# An antibody Fv against the methyltransferase RsmD

The surface covered by this antibody Fv combines a loop rich in arginine and lysine, at the target's N-terminus, with neighboring helices that carry both acidic and basic side chains. The target is RsmD, the 16S rRNA (guanine(966)-N(2))-methyltransferase of an Acidobacteriaceae bacterium. All structures and binding outcomes described here are computed, not measured.

Target sequence: MRVIAGRFRSRKLKSVPGVSVRPTPDRLREALFNVIAPRIAGTVFLDAYAGSGAVGIEALSRGARHVILVESNPNALAIIRDNLESLGITDEATLIPGSALSALQNYGADIAFLDPPYEQTNEYAAALLALSRTQCRLAIAQHASRAPLEEHYATLRRTRILRQGDNSLSFYQPDSAGE

Starting design: VH: EVQLQESGPSLVKPSQTLSLTCSVTGDSIDDMALSWIRKFPGNKLEYMGYIDDDGDSLYHPSLKSRISITRDTSKNQHYLQLSSVTTEDTATYYCANDEGDYWGEGTLVTVSA VL: DIVLTQSPATLSVTPGDSVSLSCRASQSVLKALHWYQQKSHESPRLLIKYASESASGIPSRFSGSGSGTDFTLSINSVETEDFGMYFCQQVRSSSATFGGGTKLEIK

Predicted complex (target, then binder):
Amino acid sequence: MRVIAGRFRSRKLKSVPGVSVRPTPDRLREALFNVIAPRIAGTVFLDAYAGSGAVGIEALSRGARHVILVESNPNALAIIRDNLESLGITDEATLIPGSALSALQNYGADIAFLDPPYEQTNEYAAALLALSRTQCRLAIAQHASRAPLEEHYATLRRTRILRQGDNSLSFYQPDSAGE
Amino acid sequence: EVQLQESGPSLVKPSQTLSLTCSVTGDSIDDMALSWIRKFPGNKLEYMGYIDDDGDSLYHPSLKSRISITRDTSKNQHYLQLSSVTTEDTATYYCANDEGDYWGEGTLVTVSA
Amino acid sequence: DIVLTQSPATLSVTPGDSVSLSCRASQSVLKALHWYQQKSHESPRLLIKYASESASGIPSRFSGSGSGTDFTLSINSVETEDFGMYFCQQVRSSSATFGGGTKLEIK
């Protein structure tokens, strides 16, 4: 697995063995960052179910000012640390061990990415509801295409769905304050 | 010392599939991202796409309907296939690591009736 | 698509001159821009990565600067082996687009 574009382009990333055999394909990461390209520069990006950190690191590579990487699995945490160290990333990333739901309540971000295990079907609603209570301006959830998410989670409204085979990205934004 | 070498036909007829091989010596491709770049007459370079170290590929959007980049780690080779070629596909084809530090010598492929 | 426009198309100089080659992007690529040299009958050679970082083994007379949309490759005191083509490449997007090139030739 490698960073696709930006200042870390083609740099190798370690993968998390045996924990999940569903890595985010390069095509899906590219599709995500194509959509958010106008909004990524200078932002704080939250990768709430970070795994190897691939999505959060791609955000930093493409111009995010800071990335917050949340992961509860000790093996995945070690892989994220190795990836950050190999890239020389120190002050531009914050690694948060623990549950995504706890971190979402305590850390502000401009953009948040959610990729919980697909079998944890209630996690999507809990995470999106938590984000609706924050200053987050854009939330993206990766989910199975056959398991669509709701149009609304409190003040967050789905504004886009992007399908890439069996995986989908749903994009959520707060309702306009200037109604 | 890493070395890359392109091989394949120098002449291909329109509508056929262009097939090229990149042979790598001096290191294993298991840990490399490998890309194809072509240079047209008139010195225009085009990045065609890559295959990463776990076998996942990403292609330039203008080529994605016609291109395939694959590898065989047991032979330490990666491959380019470009289908439905026209005379506009006449170019020198290079393989390289995706970082751009190592390039093959290039192979001229002419598409002509 | 990010379009890179290189200027001038051809630059004629005497060895010992100092020169600047321009690359302009149609939209911001931040610092995600590389410079390559390609001499006649040779493969491209990476000179500068990420706007200003020298690649391994590149002579100090080559330097890069810029960010956003405007980038410069500088060659201080051109040597006879420096004549050839120079290309910029953006790596902000996965299309990794190249510029059209500048030919550096002897006057």

Numbering is sequential along each chain. Binder residues are marked heavy or light, and unmarked residues belong to the target. Each variant is built on and compared with the reference, the best design so far.

## Heavy D56N + light A32G + light Q89N

Heavy Asp56, in CDR-H2, hydrogen-bonds to the backbone of Asp26 despite their like charges. Light Ala32, in CDR-L1, rests on Gly6, and light Gln89, in CDR-L3, grazes Arg9.

The variant ranks far lower than the start. Its binding geometry cannot be modelled reliably, so no contact or single substitution can be blamed.

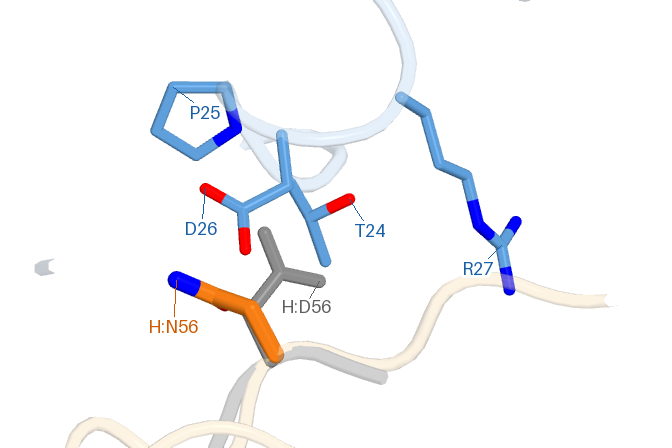
Heavy D56N is shown with the old side chain in gray, the new one in orange, and target Pro25, Asp26 and Arg27 in blue. In every panel, a dashed line is a polar contact in that particular model; only those that persist from model to model count as bonds in the text.

## Heavy A33D + light Q89F + light R92Y

Heavy Ala33, in CDR-H1, lies against Arg2. In CDR-L3, light Gln89 just reaches Arg9, and light Arg92 hydrogen-bonds to the Arg62 backbone.

The result is a predicted loss. Heavy Asp33 forms salt bridges with Arg2 and Lys12, but heavy Asp31 loses its bonds to those same residues, so the new acid may only displace existing interactions. Light Phe89 stays peripheral, while light Tyr92 packs against Arg62 and bonds to the backbones of Arg62 and Gly6. These contacts do not clearly explain the loss.

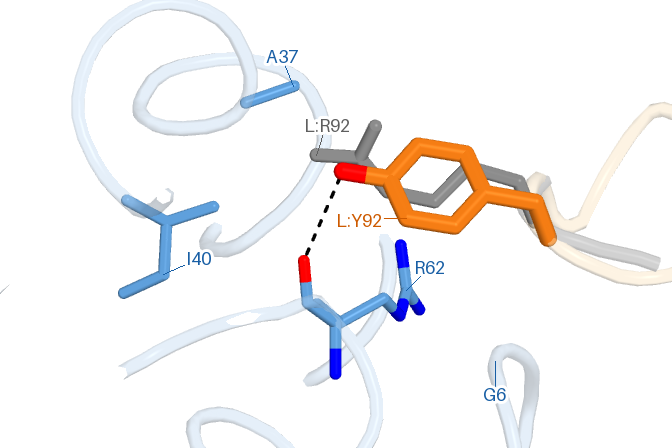
Light R92Y is shown with target Gly6, Ala37, Ile40 and Arg62.

## Light V91T

Light Val91, in CDR-L3, shares a main-chain hydrogen bond with Gly6 and leans on Arg9.

Predicted affinity is essentially unchanged, and valine stays. Threonine preserves both contacts, probably because it has a similar branched shape and the hydrogen bond needs no particular side chain.

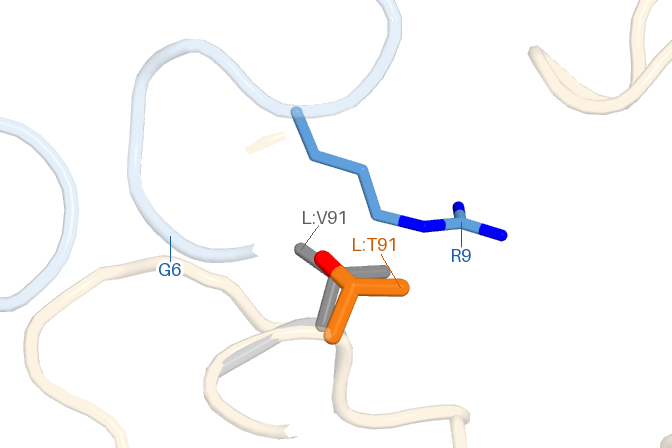
Light V91T is shown beside target Gly6 and Arg9.

## Light R92Q

Light Arg92 hydrogen-bonds to the backbone of Arg62.

Glutamine outperforms it in silico, and this variant becomes the reference. The backbone bond survives. A plausible reason for the gain is that a neutral amide supplies it without bringing positive charge to an arginine-rich surface. The earlier tyrosine also removes that charge, but its companion substitutions obscure its effect.

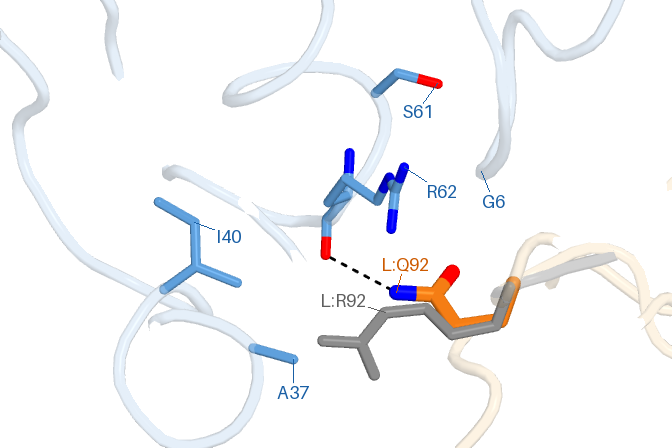
Light R92Q is shown near target Gly6, Ser61 and Arg62.

## Heavy D30S + light A32N + light S93T

Heavy Asp30, in CDR-H1, has no persistent contact with the target. Light Ala32 sits on Gly6, and light Ser93, in CDR-L3, brushes Ala5.

The combination ranks higher and is carried forward. Light Asn32 extends across Gly6 and Arg7 and hydrogen-bonds to the Arg7 backbone. Heavy Ser30 remains unengaged, light Thr93 skims Ala5 and Arg62, and heavy Asp53 loses a bond to the Met1 backbone. An amide suits exposed loop backbone, but the asparagine's contribution cannot be separated from the others.

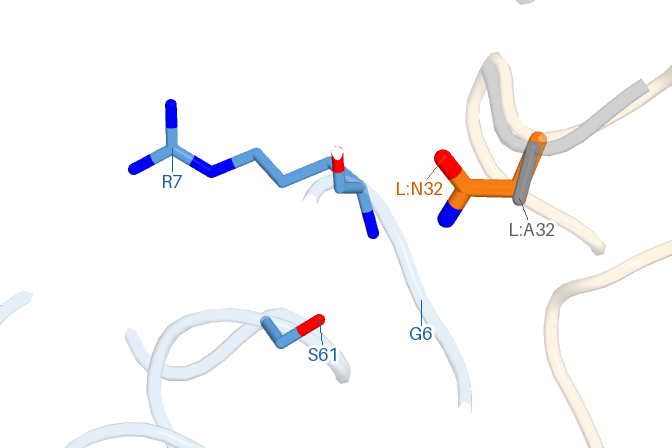
Light A32N is shown with target Gly6, Arg7 and Ser61.

## Heavy D56Q + light N32R + light Y50F

Heavy Asp56 lies against Asp26. Light Asn32 and light Tyr50, the latter in CDR-L2, both contact Arg7 and hydrogen-bond to its backbone.

This set is disfavored by the calculation. Heavy Gln56 bonds to the Asp26 backbone and light Arg32 to the Ser61 backbone, but the bonds to Arg7 disappear. Light Phe50 lacks the necessary hydroxyl, and light Arg32 places a like charge beside Arg7. Either feature could contribute to the loss.

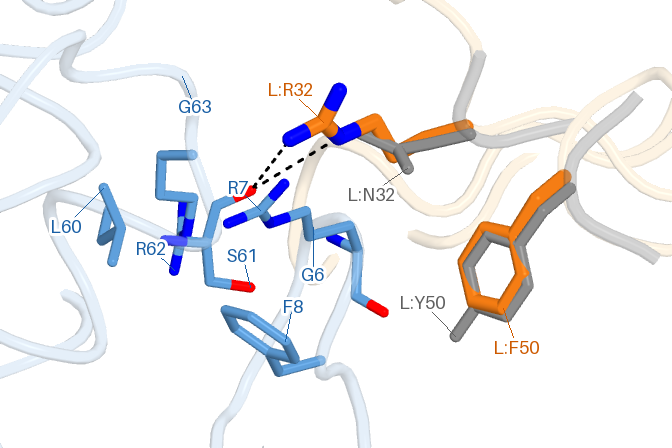
Light N32R + light Y50F is shown around target Gly6, Arg7 and Ser61.

## Light S94I

Light Ser94, in CDR-L3, sits against the helical residue Glu30 and hydrogen-bonds to it.

Predicted affinity is lower. Isoleucine touches Ile4 as well as Glu30, but its side chain cannot donate a hydrogen bond. The added nonpolar contact apparently fails to compensate for depriving a carboxylate of its partner.

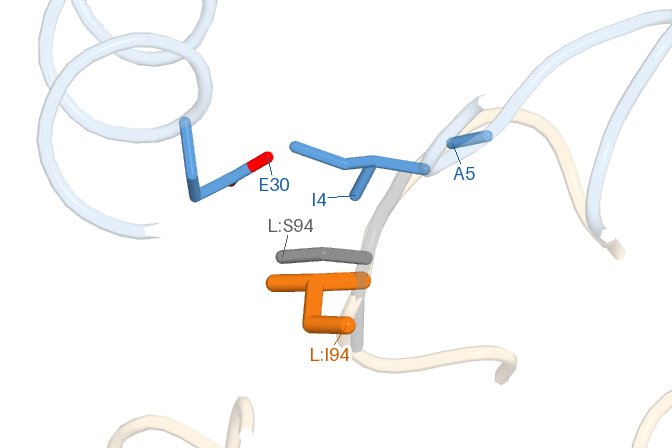
Light S94I is shown with target Ile4, Ala5 and Glu30.

## Heavy L34W + light N32T + light Q92L

Heavy Leu34, in CDR-H1, makes no lasting target contact. Light Asn32 and light Gln92 hydrogen-bond to the backbones of Arg7 and Arg62, respectively.

The variant ranks about level with the reference, which is kept. Heavy Trp34 stays out of the interface. Light Thr32 and light Leu92 retain packing but lose the hydrogen bonds, and heavy Glu99 loses its salt bridge to Arg2. Unless opposing effects cancel, these light positions may need an uncharged side chain more than a specific bond.

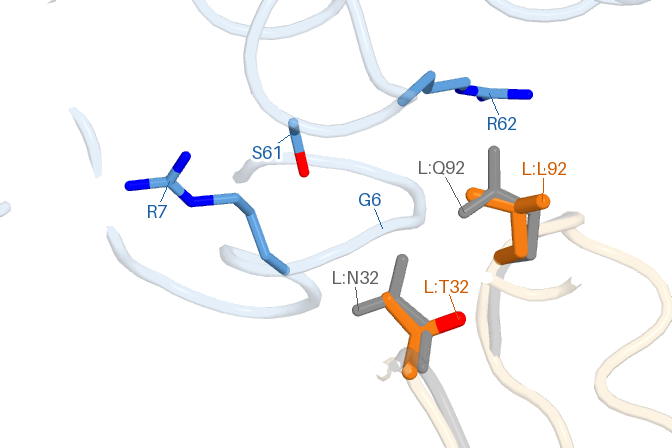
Light N32T + light Q92L is shown near target Gly6, Arg7 and Arg62.

## Heavy D54F

Heavy Asp54, in CDR-H2, hydrogen-bonds to the backbone of Met1.

The substitution brings a large predicted loss. Phenylalanine rests against Met1 without that bond. This suggests that a small acidic side chain suits the target's basic N-terminal region much better than a nonpolar ring does.

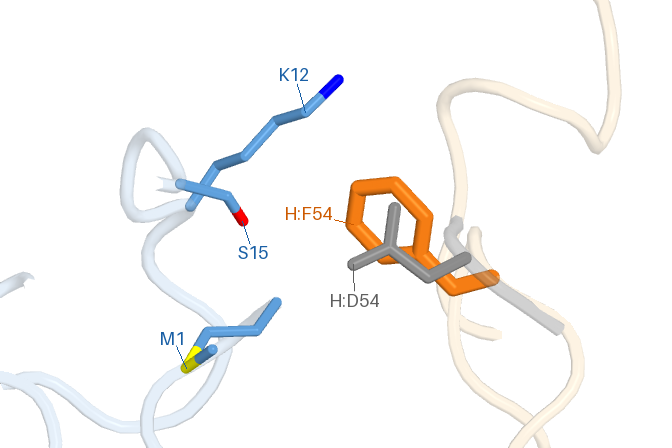
Heavy D54F is shown with target Met1, Lys12 and Ser15.

## Heavy D53Y

Heavy Asp53, also in CDR-H2, lies against Arg2 and Lys12 and forms salt bridges with them.

Tyrosine is favored by the calculation and enters the reference. It keeps contact with both basic residues and adds a hydrogen bond to the Ser10 backbone. Nearby, heavy Tyr50 and heavy Asp52 settle against Arg2, while heavy Asp31 and heavy Ala33 lose contacts there. An aromatic ring offers long cationic side chains a broad face, which, with the new bond and repacking, may outweigh the lost salt bridges.

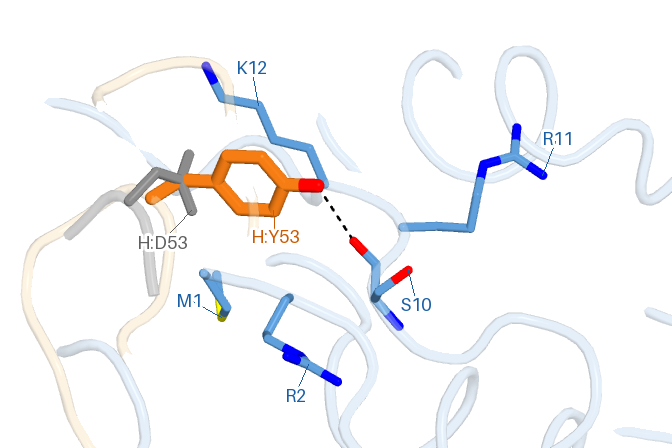
Heavy D53Y is shown among target Arg2, Ser10 and Lys12.

## Heavy D52I + heavy D56V + light T93A

Heavy Asp52 touches Arg2, heavy Asp56 bonds to the Asp26 backbone, and both sit near the negative charge of Asp26. Light Thr93 skims Ala5 and Arg62.

Predicted affinity is far lower. Heavy Ile52 and heavy Val56 both contact Asp26, and the light Ala93 backbone bonds to Arg9. However, heavy Tyr50 loses its hydrogen bond to Asp26 and its packing on Arg2 and Asp26. Surrounding Asp26 with hydrocarbon may cost more than relieving the repulsion saves, although no substitution is isolated.

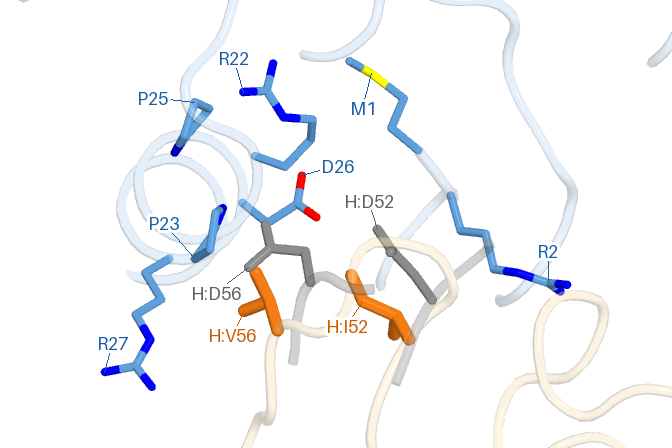
Heavy D52I + heavy D56V is shown with target Arg2, Pro23, Asp26 and Arg27.

## Light V91T in the current reference

Light Val91 still bonds to Gly6 through its main chain and contacts Arg9, now with altered neighbors.

Again the calculation shows no clear preference, and valine is retained. Threonine reproduces the local contacts, consistent with shape mattering more than polarity here. Heavy Tyr50 and heavy Asp56 lose some contact with Asp26 at no evident cost.

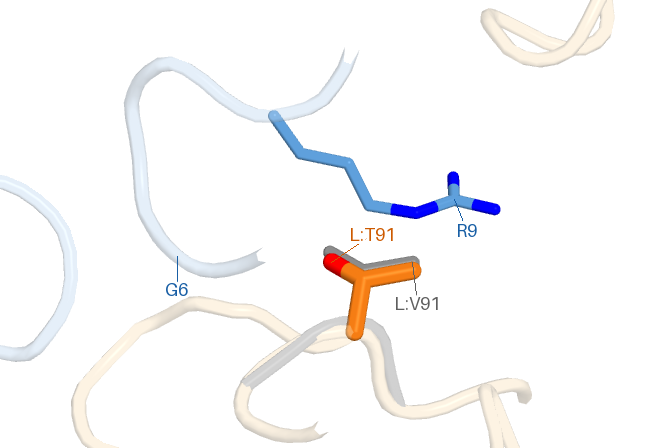
Light V91T is shown next to target Gly6 and Arg9.

## Heavy Y50Q + light T93Y + light S94K

Heavy Tyr50, in CDR-H2, spans Arg2 and Asp26 and hydrogen-bonds to the latter. Light Thr93 lies loosely by Ala5 and Arg62, and light Ser94 bonds to Glu30.

The variant underperforms in silico by a wide margin. Heavy Gln50 bonds to Arg2 but leaves Asp26. Light Tyr93 and light Lys94 bond to Arg9 through their backbones, and the lysine touches Ile4 and Glu30 without forming a salt bridge. Losing hydrogen bonds to both target acids is a likely cause, in line with earlier variants that break either one.

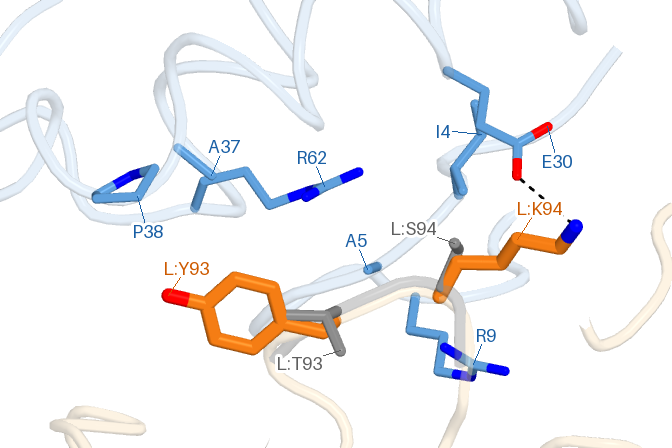
Light T93Y + light S94K is shown near target Ile4, Arg9 and Glu30.

## Heavy S57W

Heavy Ser57, in CDR-H2, makes only glancing contact with Arg27.

There is neither a clear predicted gain nor a loss, so serine stays. Tryptophan lies against Arg27 and bonds to it through the main chain, and heavy Asp56 gains a salt bridge to Arg27. These additions may be worth little, or may be offset as heavy Tyr50 loses packing on Asp26.

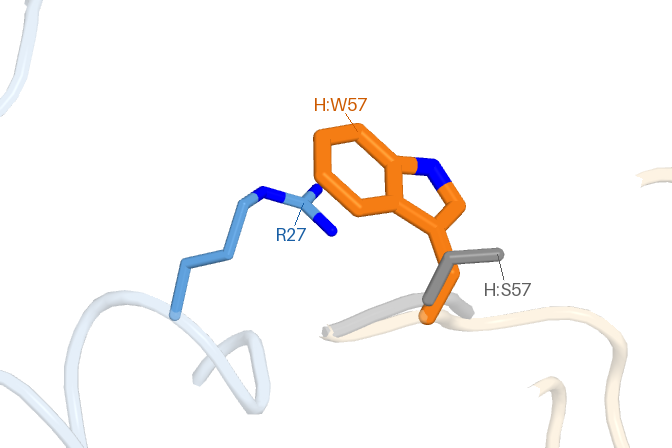
Heavy S57W is shown beside target Arg27.

## Heavy D52Y

Heavy Asp52, in CDR-H2, rests on Arg2, close to Asp26.

The calculation strongly disfavors tyrosine and yields no dependable bound structure, so contacts cannot explain the result. Taken with the isoleucine-containing variant, it hints that this position needs a small polar or acidic residue.

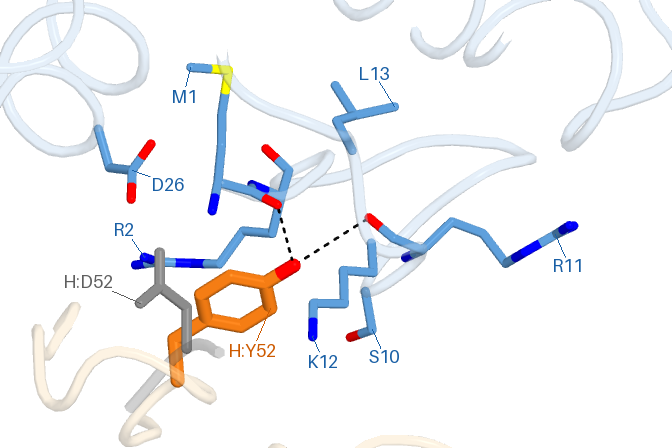
Heavy D52Y is shown with target Arg2, Lys12 and Asp26.

## Light L30I

Light Leu30, in CDR-L1, lies at the fringe of the interface by Arg62 and Gly63.

The ranking hardly moves, and the reference stands. Isoleucine remains just as marginal, so exchanging one isomer for the other probably changes little.

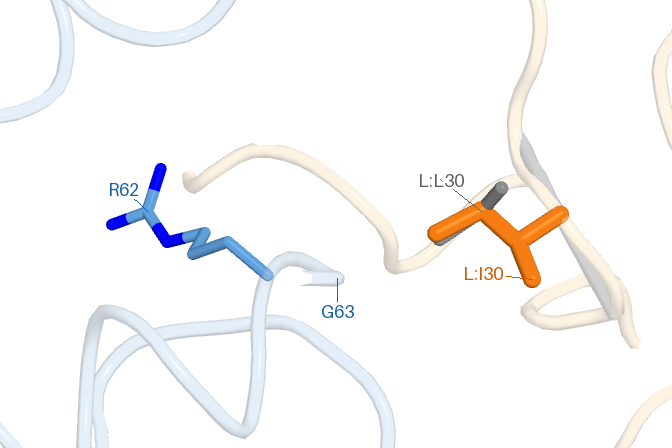
Light L30I is shown near target Arg62 and Gly63.

## The final design

The best design carries heavy D30S + heavy D53Y + light A32N + light R92Q + light S93T. Its predicted affinity is far higher than that of the start, and its interface is modelled with confidence.

Final sequence: VH: EVQLQESGPSLVKPSQTLSLTCSVTGDSISDMALSWIRKFPGNKLEYMGYIDYDGDSLYHPSLKSRISITRDTSKNQHYLQLSSVTTEDTATYYCANDEGDYWGEGTLVTVSA VL: DIVLTQSPATLSVTPGDSVSLSCRASQSVLKNLHWYQQKSHESPRLLIKYASESASGIPSRFSGSGSGTDFTLSINSVETEDFGMYFCQQVQTSSATFGGGTKLEIK

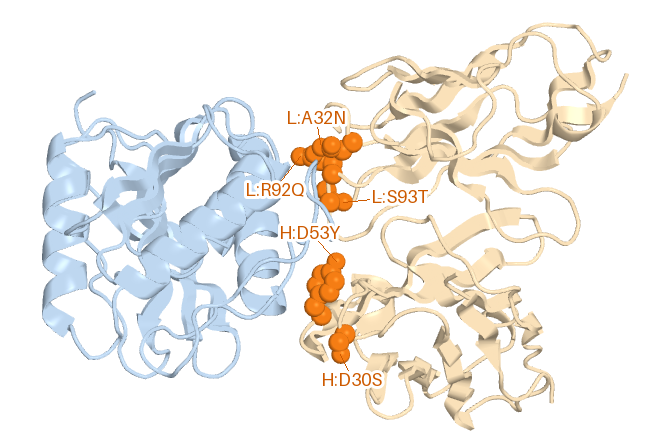
The final complex is shown with the target in pale blue, the binder in pale orange and the substituted side chains as orange spheres.

## What the predictions favor on this surface

In the modelled interface, CDR-H3 holds the basic loop: heavy Asp98 pairs with Arg2 and Arg9, and heavy Glu99 bonds to Ser10. Neither is varied here, nor is heavy Leu58, which covers Arg27 and Glu30. In CDR-H2, the predictions favor tyrosine at heavy 53, against Arg2 and Lys12, flanked by aspartates at heavy 52 and 54, where the aromatic replacements bring large predicted losses.

The target's helical acids appear to prefer hydroxyl partners: light Ser94 for Glu30 and, on evidence from combined substitutions, heavy Tyr50 for Asp26. Elsewhere the light chain largely recognizes backbone. It is best served by neutral glutamine over arginine at light 92, valine or threonine at light 91 and, less certainly, tyrosine at light 50 and a modest uncharged polar residue at light 32.

The calculations argue against placing positive charge beside Arg7 or Arg62, and against exchanging the polar partners of Asp26 and Glu30 for hydrocarbon. Extra contact alone, as at heavy 57, does not ensure a predicted gain.